# Nanobody mutations against an HTH-like domain-containing protein

The target was an HTH-like domain-containing protein from Eubacteriales.

Target sequence: MDGKTLAGILREKYQGASRNEAACQVHLFGIQYAEVLRECSWPLREIVKESGIGMGYLSEVNKGIKLARYVQLKEEIAPGDAPTQNGKL

Starting nanobody, numbered sequentially along the chain: QVKLQQSGGGLVQPGGSLRLSCAASESIRSVIRAGWYRQAPGNQRELVATITIEGDTNYADSVKGRFTISRDNAKNTVYLQMNNLEPGDTAVYYCNLEYLGLRGKKYDYWGQGTQVTVSS

Modelled complex:
């Protein structure tokens, strides 16, 4: 996954956050994409910089990445959805 | 389940314009790529246009300069503005949204299709 794409997702999670939930969404980004972020050729600092959310959130993304080994998300999209193979109908 | 509702197709004369819409039942903020595809009778489905979460666009050569893809994340909608339509644009148009789910898994969702007919 290209670092520009990951930066876009981080920006959208931040911008879409409810009042007082920006840090929570940044933590969720780190939890959801920890493995993808570790394998990305971009340093995490550059992903956060490209996202435009402010470099003070670098530590918050790192916290989410560390938590990924210990937590599982409750997000409903995975349990109720059947994954598709590359957009086939 | 994400459901995609397409609208905006129909019959138009050559040189006319149409705007296709693809509205998602869920937020599109984690859609990493959205696209429009078309299929004419007897042909394979072909790519028309794509837009990434970063706003980068790509177009088939046959539609460059005439078609514009856009996305409005606040309205959960992707659009295809089609100008200067030609008989060769006649097809069923499908929208596709590629979501990035948990642990980076990619999920594709397709709209039901809408007919576009360009005929004098």
């Amino acid at each position: 996954m290209d670092g520009k794409t990951l930066a876009g997702i981080l920006r959208e999670k931040y911008q879409g956050a409810s009042r007082n939930e920006a840090a929570c969404q940044v933590h969720l980004f780190g939890i959801q994409y920890a493995e993808v972020l570790r394998e990305c050729s971009w340093p995490l600092r550059e992903i956060v910089k490209e996202s435009g959310i402010g470099m003070g959130y670098l530590s918050e993304v790192n916290k989410g990445i560390k938590l990924a080994r210990y937590v599982q998300l409750k997000e409903e999209i995975a349990p109720g959805d059947a994954p598709t193979q590359n957009g086939k109908l | 389940q994400v459901k995609l509702q397409q609208s905006g197709g129909g019959l138009v004369q050559p040189g006319g314009s149409l705007r296709l819409s693809c509205a998602a039942s869920e937020s599109i903020r984690s859609v990493i790529r959205a696209g429009w595809y078309r299929q004419a009778p007897g042909n394979q489905r072909e790519l028309v246009a794509t837009i990434t979460i970063e706003g980068d666009t790509n177009y088939a050569d046959s539609v460059k300069g005439r078609f514009t893809i856009s996305r409005d994340n606040a309205k959960n909608t992707v659009y295809l503005q089609m100008n200067n339509l030609e008989p060769g644009d006649t097809a069923v148009y499908y929208c596709n949204l590629e979501y990035l789910g948990l642990r980076g898994k990619k999920y594709d969702y397709w709209g039901q299709g809408t007919q576009v007919t360009v005929s004098s």

All structures and binding changes were predicted by computer, and none was measured in the lab.

Trial 1. The first mutation was G to V at position 101 in the binder's CDR3, where glycine grazed target Y33. Predicted binding was weaker, and the starting design remained the parent sequence. No reliable binding pose emerged, perhaps because the loop could not accommodate a branched side chain.

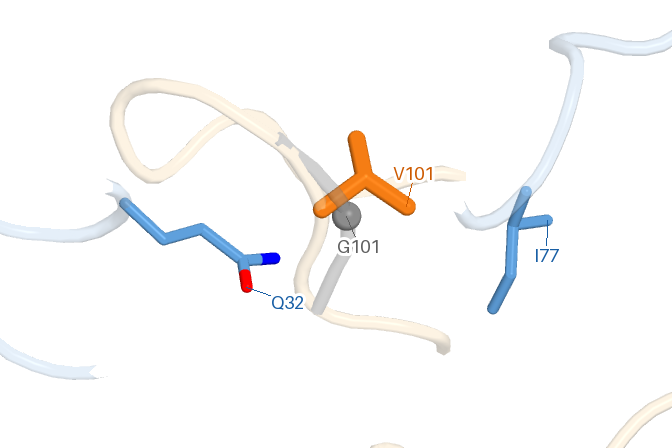
G to V at position 101 with target Q32 and I77, showing the old residue in gray, the new in orange and the target's in blue. Throughout, dashed lines are the polar contacts of just the one model drawn; the description keeps to bonds found in a majority of the models.

Trial 2. K to E at position 106 reversed the charge of a CDR3 residue that lightly touched target M1. This was predicted to be helpful and was carried forward. Glutamate also only brushed M1, so its own contacts did not explain the gain. The binder shifted, bringing its V2 against target P79 and its E54 near target D2.

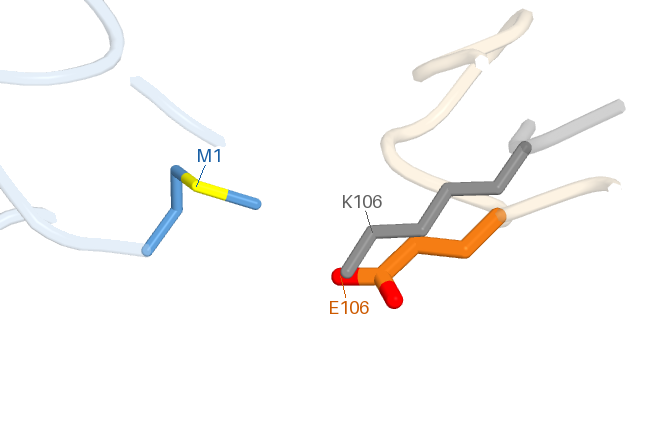
K to E at position 106, beside target M1.

Trial 3. E to N at position 54 replaced a CDR2 glutamate that lay against target K4, hydrogen-bonded to T5 and sat near the acidic D2. Predicted binding was stronger, and the mutation was kept. Asparagine hydrogen-bonded to target R11 and the K4 backbone, while binder D56 regained a salt bridge to K4. A neutral amide probably relieved charge repulsion while still allowing polar contacts.

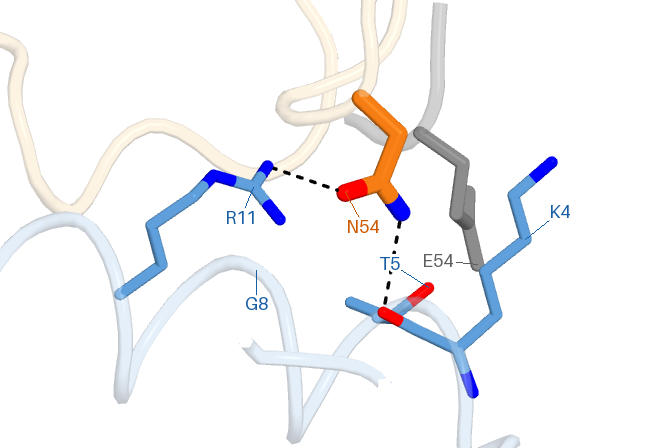
E to N at position 54, with target K4, T5, G8 and R11.

Trial 4. I to Y at position 53 altered a CDR2 residue resting on target helix residues T5, G8, I9 and E12. The variant was a far poorer predicted binder. It could not be placed with confidence, suggesting that the ring did not fit the surface around G8.

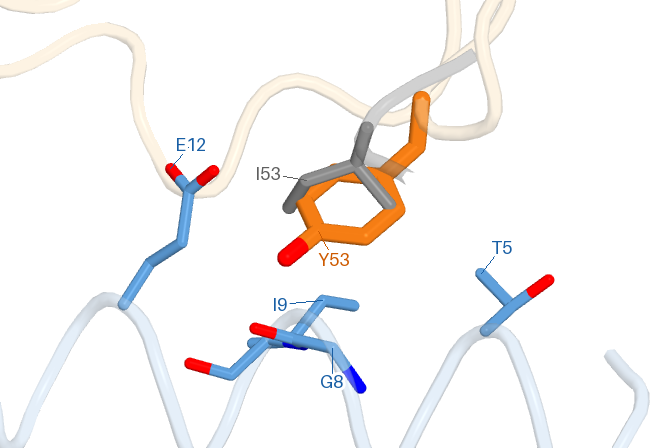
I to Y at position 53, with target T5, G8, I9 and E12.

Trial 5. G to P at position 104 changed a CDR3 glycine that skimmed target Y33 and V36. This was expected to reduce affinity greatly. Proline met Y33, but binder R29 lost packing against target E12, and binder I32 and I53 left target T5. A stiffer loop may have displaced the other CDRs.

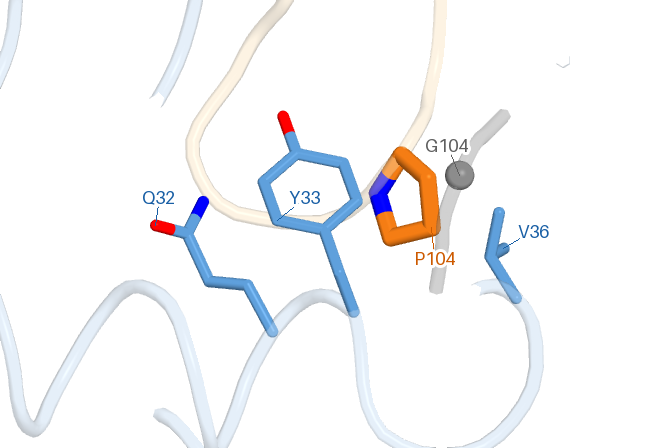
G to P at position 104, with target Q32, Y33 and V36.

Trial 6. I to N at position 32 put a polar group in CDR1 where isoleucine contacted target T5 and I9. It was predicted to be harmful. Asparagine scarcely reached T5, and new backbone hydrogen bonds from the binder's N-terminus apparently could not replace the lost hydrophobic packing.

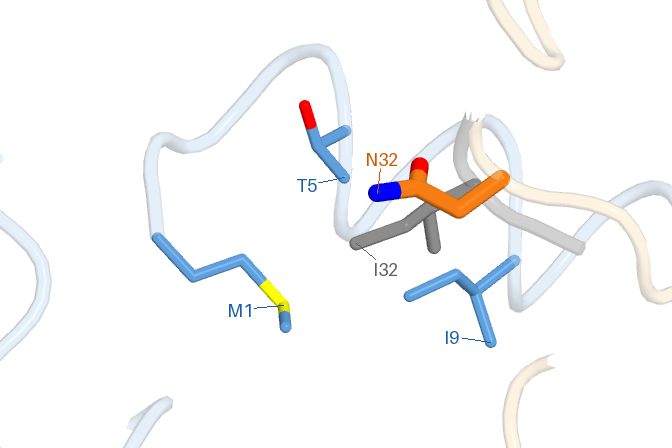
I to N at position 32, with target M1, T5 and I9.

Trial 7. G to W at position 104 added bulk where glycine had faint contact with target Y33 and V36. Predicted binding was weaker. Tryptophan reached target M1 and V36, but binder R29, I53 and L100 each lost packing on the target's first helix. As with proline, a local gain seemed to disturb contacts elsewhere.

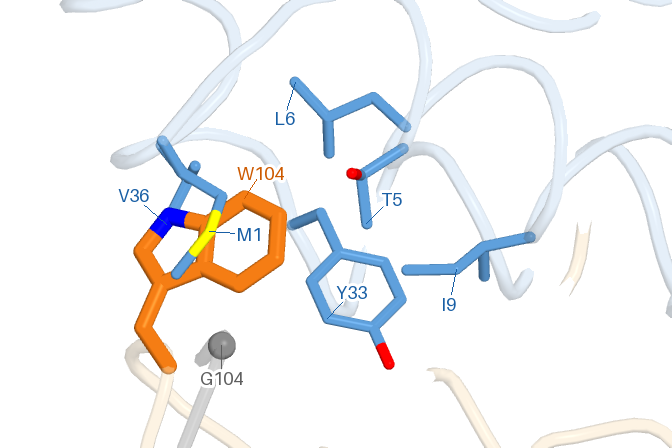
G to W at position 104, with target residues including M1, Y33 and V36.

Trial 8. I to L at position 53 moved a branch in the side chain lying on target T5, G8, I9 and E12. Predicted binding was much weaker. Leucine kept all but T5, and binder R103 lost its salt bridge to target E35. These modest changes did not fully explain the drop, though exact shape probably mattered.

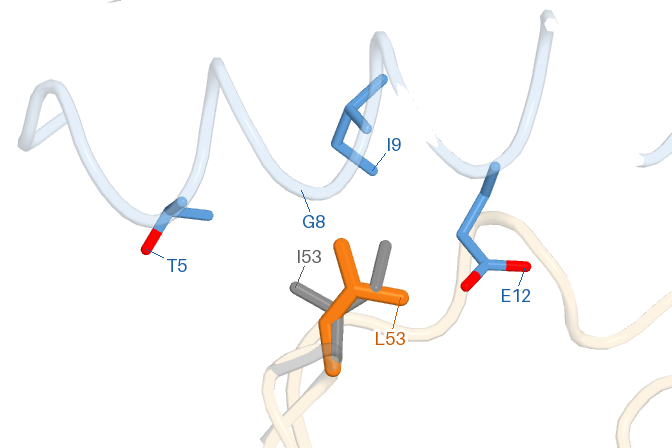
I to L at position 53, with target T5, G8, I9 and E12.

Trial 9. L to R at position 102 introduced a charge in CDR3 where leucine leaned on target Q32. The result was a better predicted binder and became the parent sequence. Arginine preserved that contact and added a salt bridge to target E76, its long, positive side chain plausibly suiting this acidic region.

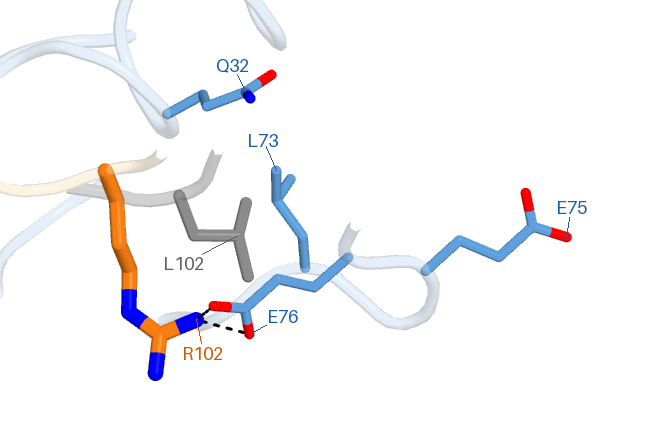
L to R at position 102, with target Q32, L73, E75 and E76.

Trial 10. I to L at position 32 was paired with R to G at position 102. The isoleucine had touched target M1, T5 and I9, and the arginine target Q32 and E76. Together they were predicted to be very harmful. Leucine held only I9, while glycine lost the salt bridge and hardly reached Q32. Either mutation could have been responsible.

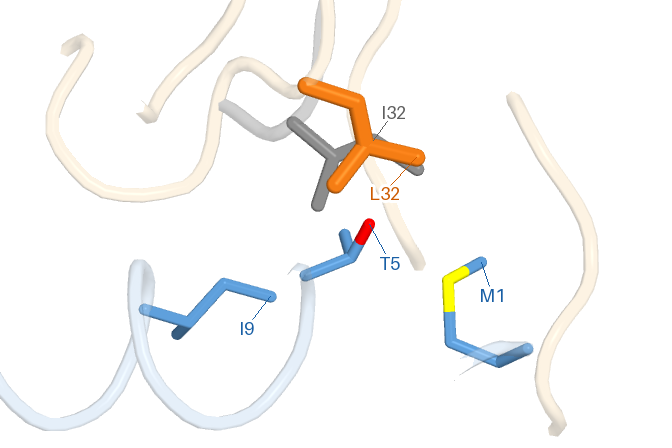
I to L at position 32, with target M1, T5 and I9.

Trial 11. S to Y at position 30 came with R to K at position 103. The CDR1 serine had grazed target I9, K13 and Y33, and the CDR3 arginine had formed a salt bridge with target E35. The pair was expected to enhance affinity, and both entered the parent sequence. Tyrosine lay against target E12 and K13, probably covering more of the helix, while lysine touched E35 and hydrogen-bonded to target N86. This trial could not separate their effects.

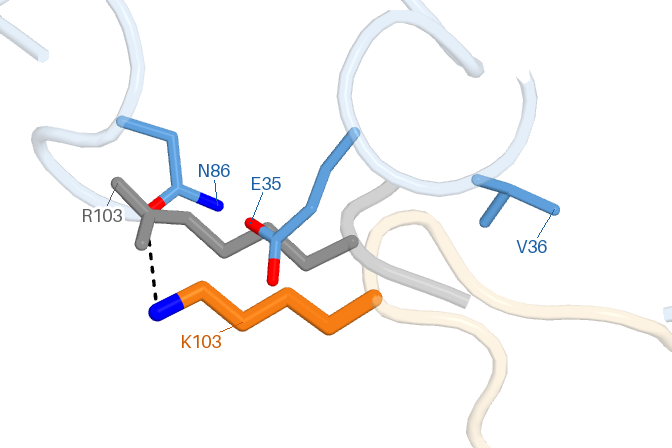
R to K at position 103, with target E35, V36 and N86.

Trial 12. I to Y at position 32 was combined with Y to I at position 99 in CDR3. The former site had contacted target M1, T5 and I9, and the latter target A78 and P79. Predicted binding fell sharply. Binder Y32 missed I9 and binder I99 only brushed P79, so poorer packing at either site may have contributed.

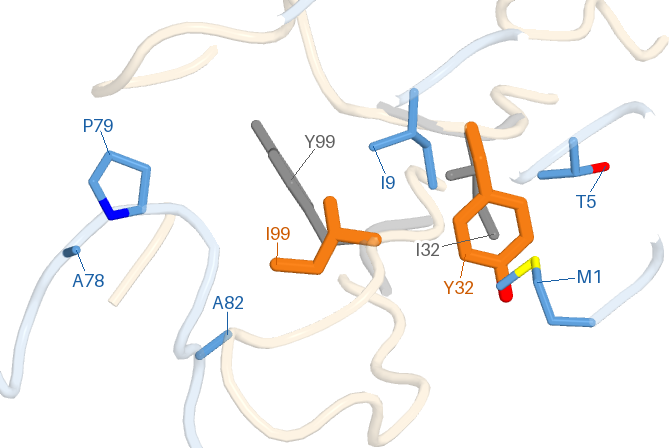
I to Y at position 32 and Y to I at position 99, with target M1, T5, I9, A78, P79 and A82.

Trial 13. K to R at position 105 changed a CDR3 residue with no persistent target contact. It was predicted to be harmless, with no clear gain, and was not kept. Arginine likewise found no lasting partner. Binder Y99, R102 and Y109 lost some contacts with the target's C-terminal loop, apparently at little cost.

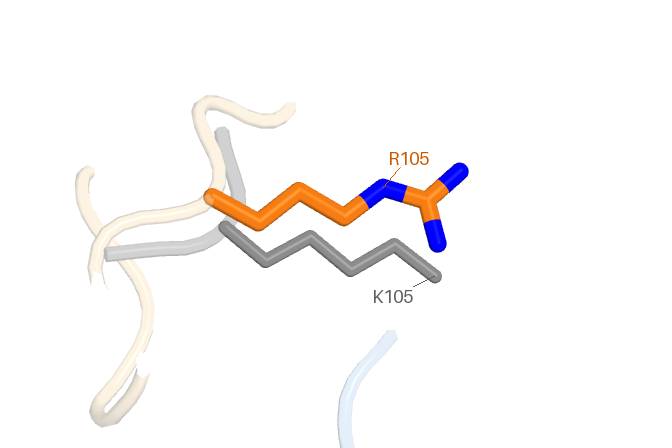
K to R at position 105, with no target residue near enough to show.

Trial 14. R to L at position 102 restored the original residue where arginine now touched target I77 and P83 and formed a salt bridge with D81. This was expected to reduce affinity. Leucine rested on target Q32 and E76 but could not pair with an acid, supporting a role for the positive charge.

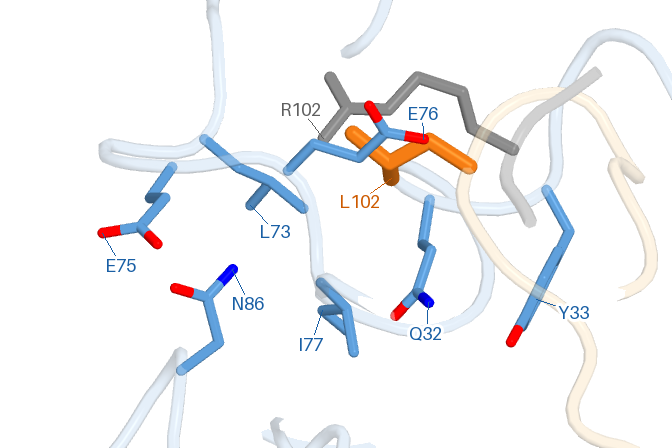
R to L at position 102, with target residues including Q32, E76 and I77.

Trial 15. I to P at position 53 accompanied L to A at position 100. The isoleucine had contacted target G8, I9 and E12, and the CDR3 leucine target M1, I9 and Y33. The variant was a much poorer predicted binder. No dependable pose was found, possibly because both mutations disrupted packing around I9, but their shares were unknown.

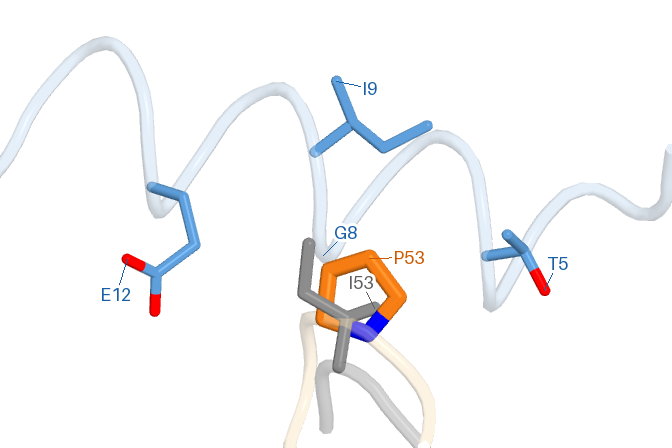
I to P at position 53, with target T5, G8, I9 and E12.

Trial 16. Y to S at position 30 removed the ring lying on target E12 and K13, leaving binder K103 in place. Predicted binding was weaker. Serine hydrogen-bonded to target Y33 instead. The reversal showed that tyrosine contributed in its own right, probably through broader packing.

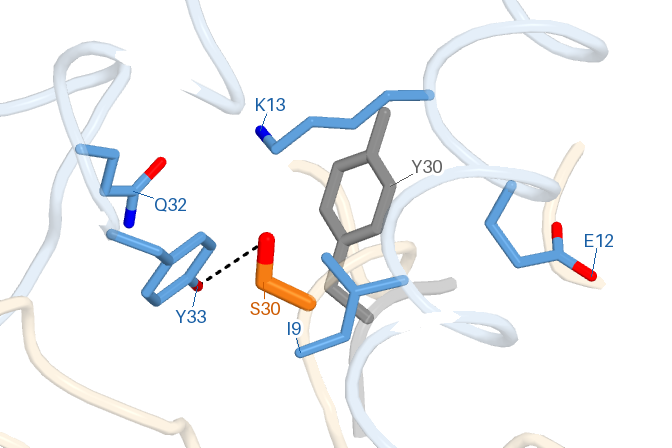
Y to S at position 30, with target residues including E12, K13 and Y33.

Trial 17. R to H at position 29 replaced a CDR1 arginine that held target E12 through packing, a salt bridge and a hydrogen bond to its backbone. This was predicted to be highly harmful. Histidine, shorter and mostly neutral, barely reached E12. The losses elsewhere matched those tolerated in trial 13, pointing to the E12 interaction as the likely cause.

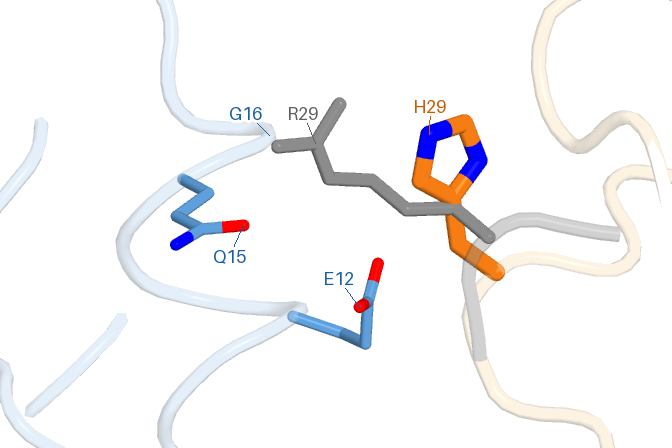
R to H at position 29, with target E12, Q15 and G16.

Trial 18. I to A at position 53 shortened the side chain covering target G8, I9 and E12. A large loss of affinity was expected. The binder had no convincing pose, and alanine was presumably too small to fill the site.

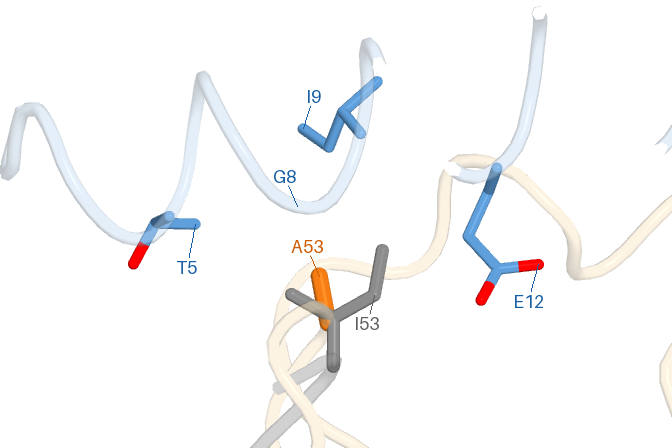
I to A at position 53, with target T5, G8, I9 and E12.

Trial 19. Y to H at position 109 changed a CDR3 tyrosine that lay on target P79 and hydrogen-bonded to its backbone. Predicted binding was about the same, and the parent sequence stayed. Histidine made no stable contact, and binder V2 and Y99 also left P79, suggesting that this patch contributed little.

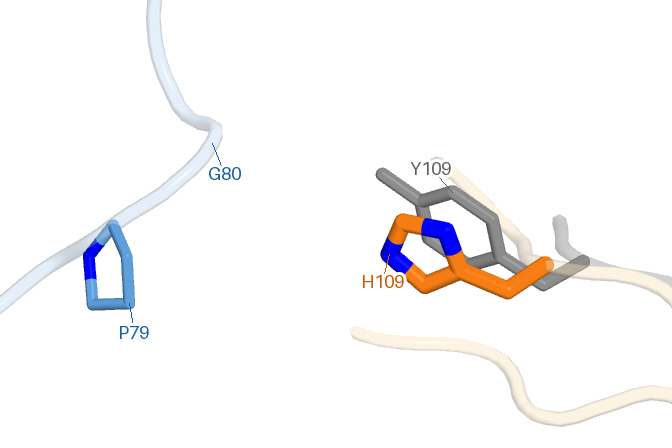
Y to H at position 109, with target P79 and G80.

The best design came from trial 11 and was a far better predicted binder than the start, with a confidently modelled interface. Its mutations gave it Y30, N54, R102, K103 and E106.

Final sequence: QVKLQQSGGGLVQPGGSLRLSCAASESIRYVIRAGWYRQAPGNQRELVATITINGDTNYADSVKGRFTISRDNAKNTVYLQMNNLEPGDTAVYYCNLEYLGRKGKEYDYWGQGTQVTVSS

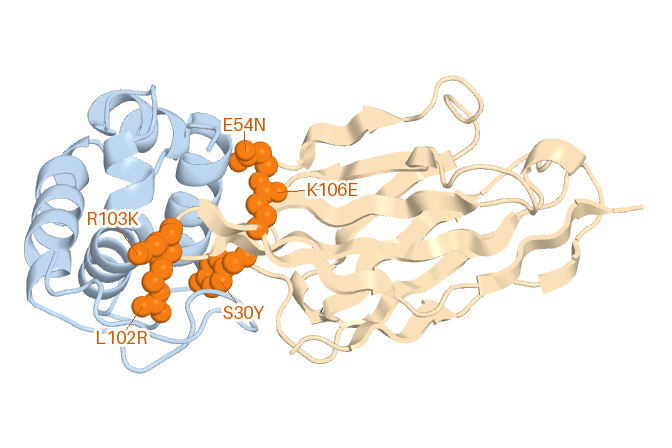
The final complex, with the target pale blue, the binder pale orange and side chains that differ from the start as orange spheres.

The predictions favored a close fit to the target's first helix. On the binder, that meant arginine at 29 to pair with target E12, tyrosine at 30 to cover E12 and K13, and isoleucines at 32 and 53 around target I9. Position 53 tolerated neither a larger, a smaller nor a differently branched side chain. Neutral asparagine was preferred to glutamate at 54, near target D2.

In CDR3, the predictions favored arginine at 102 near the target's acidic residues, glycine at 101 and 104, and glutamate at 106, the last for unclear reasons. Binder L100 covered target M1, I9 and Y33, though neither position 100 nor 103 was mutated alone. Positions 105 and 109 each tolerated a related residue. The changes to avoid, by these predictions, were reshaping I53, making I32 polar, trading R29 for histidine, and adding bulk or rigidity at the CDR3 glycines.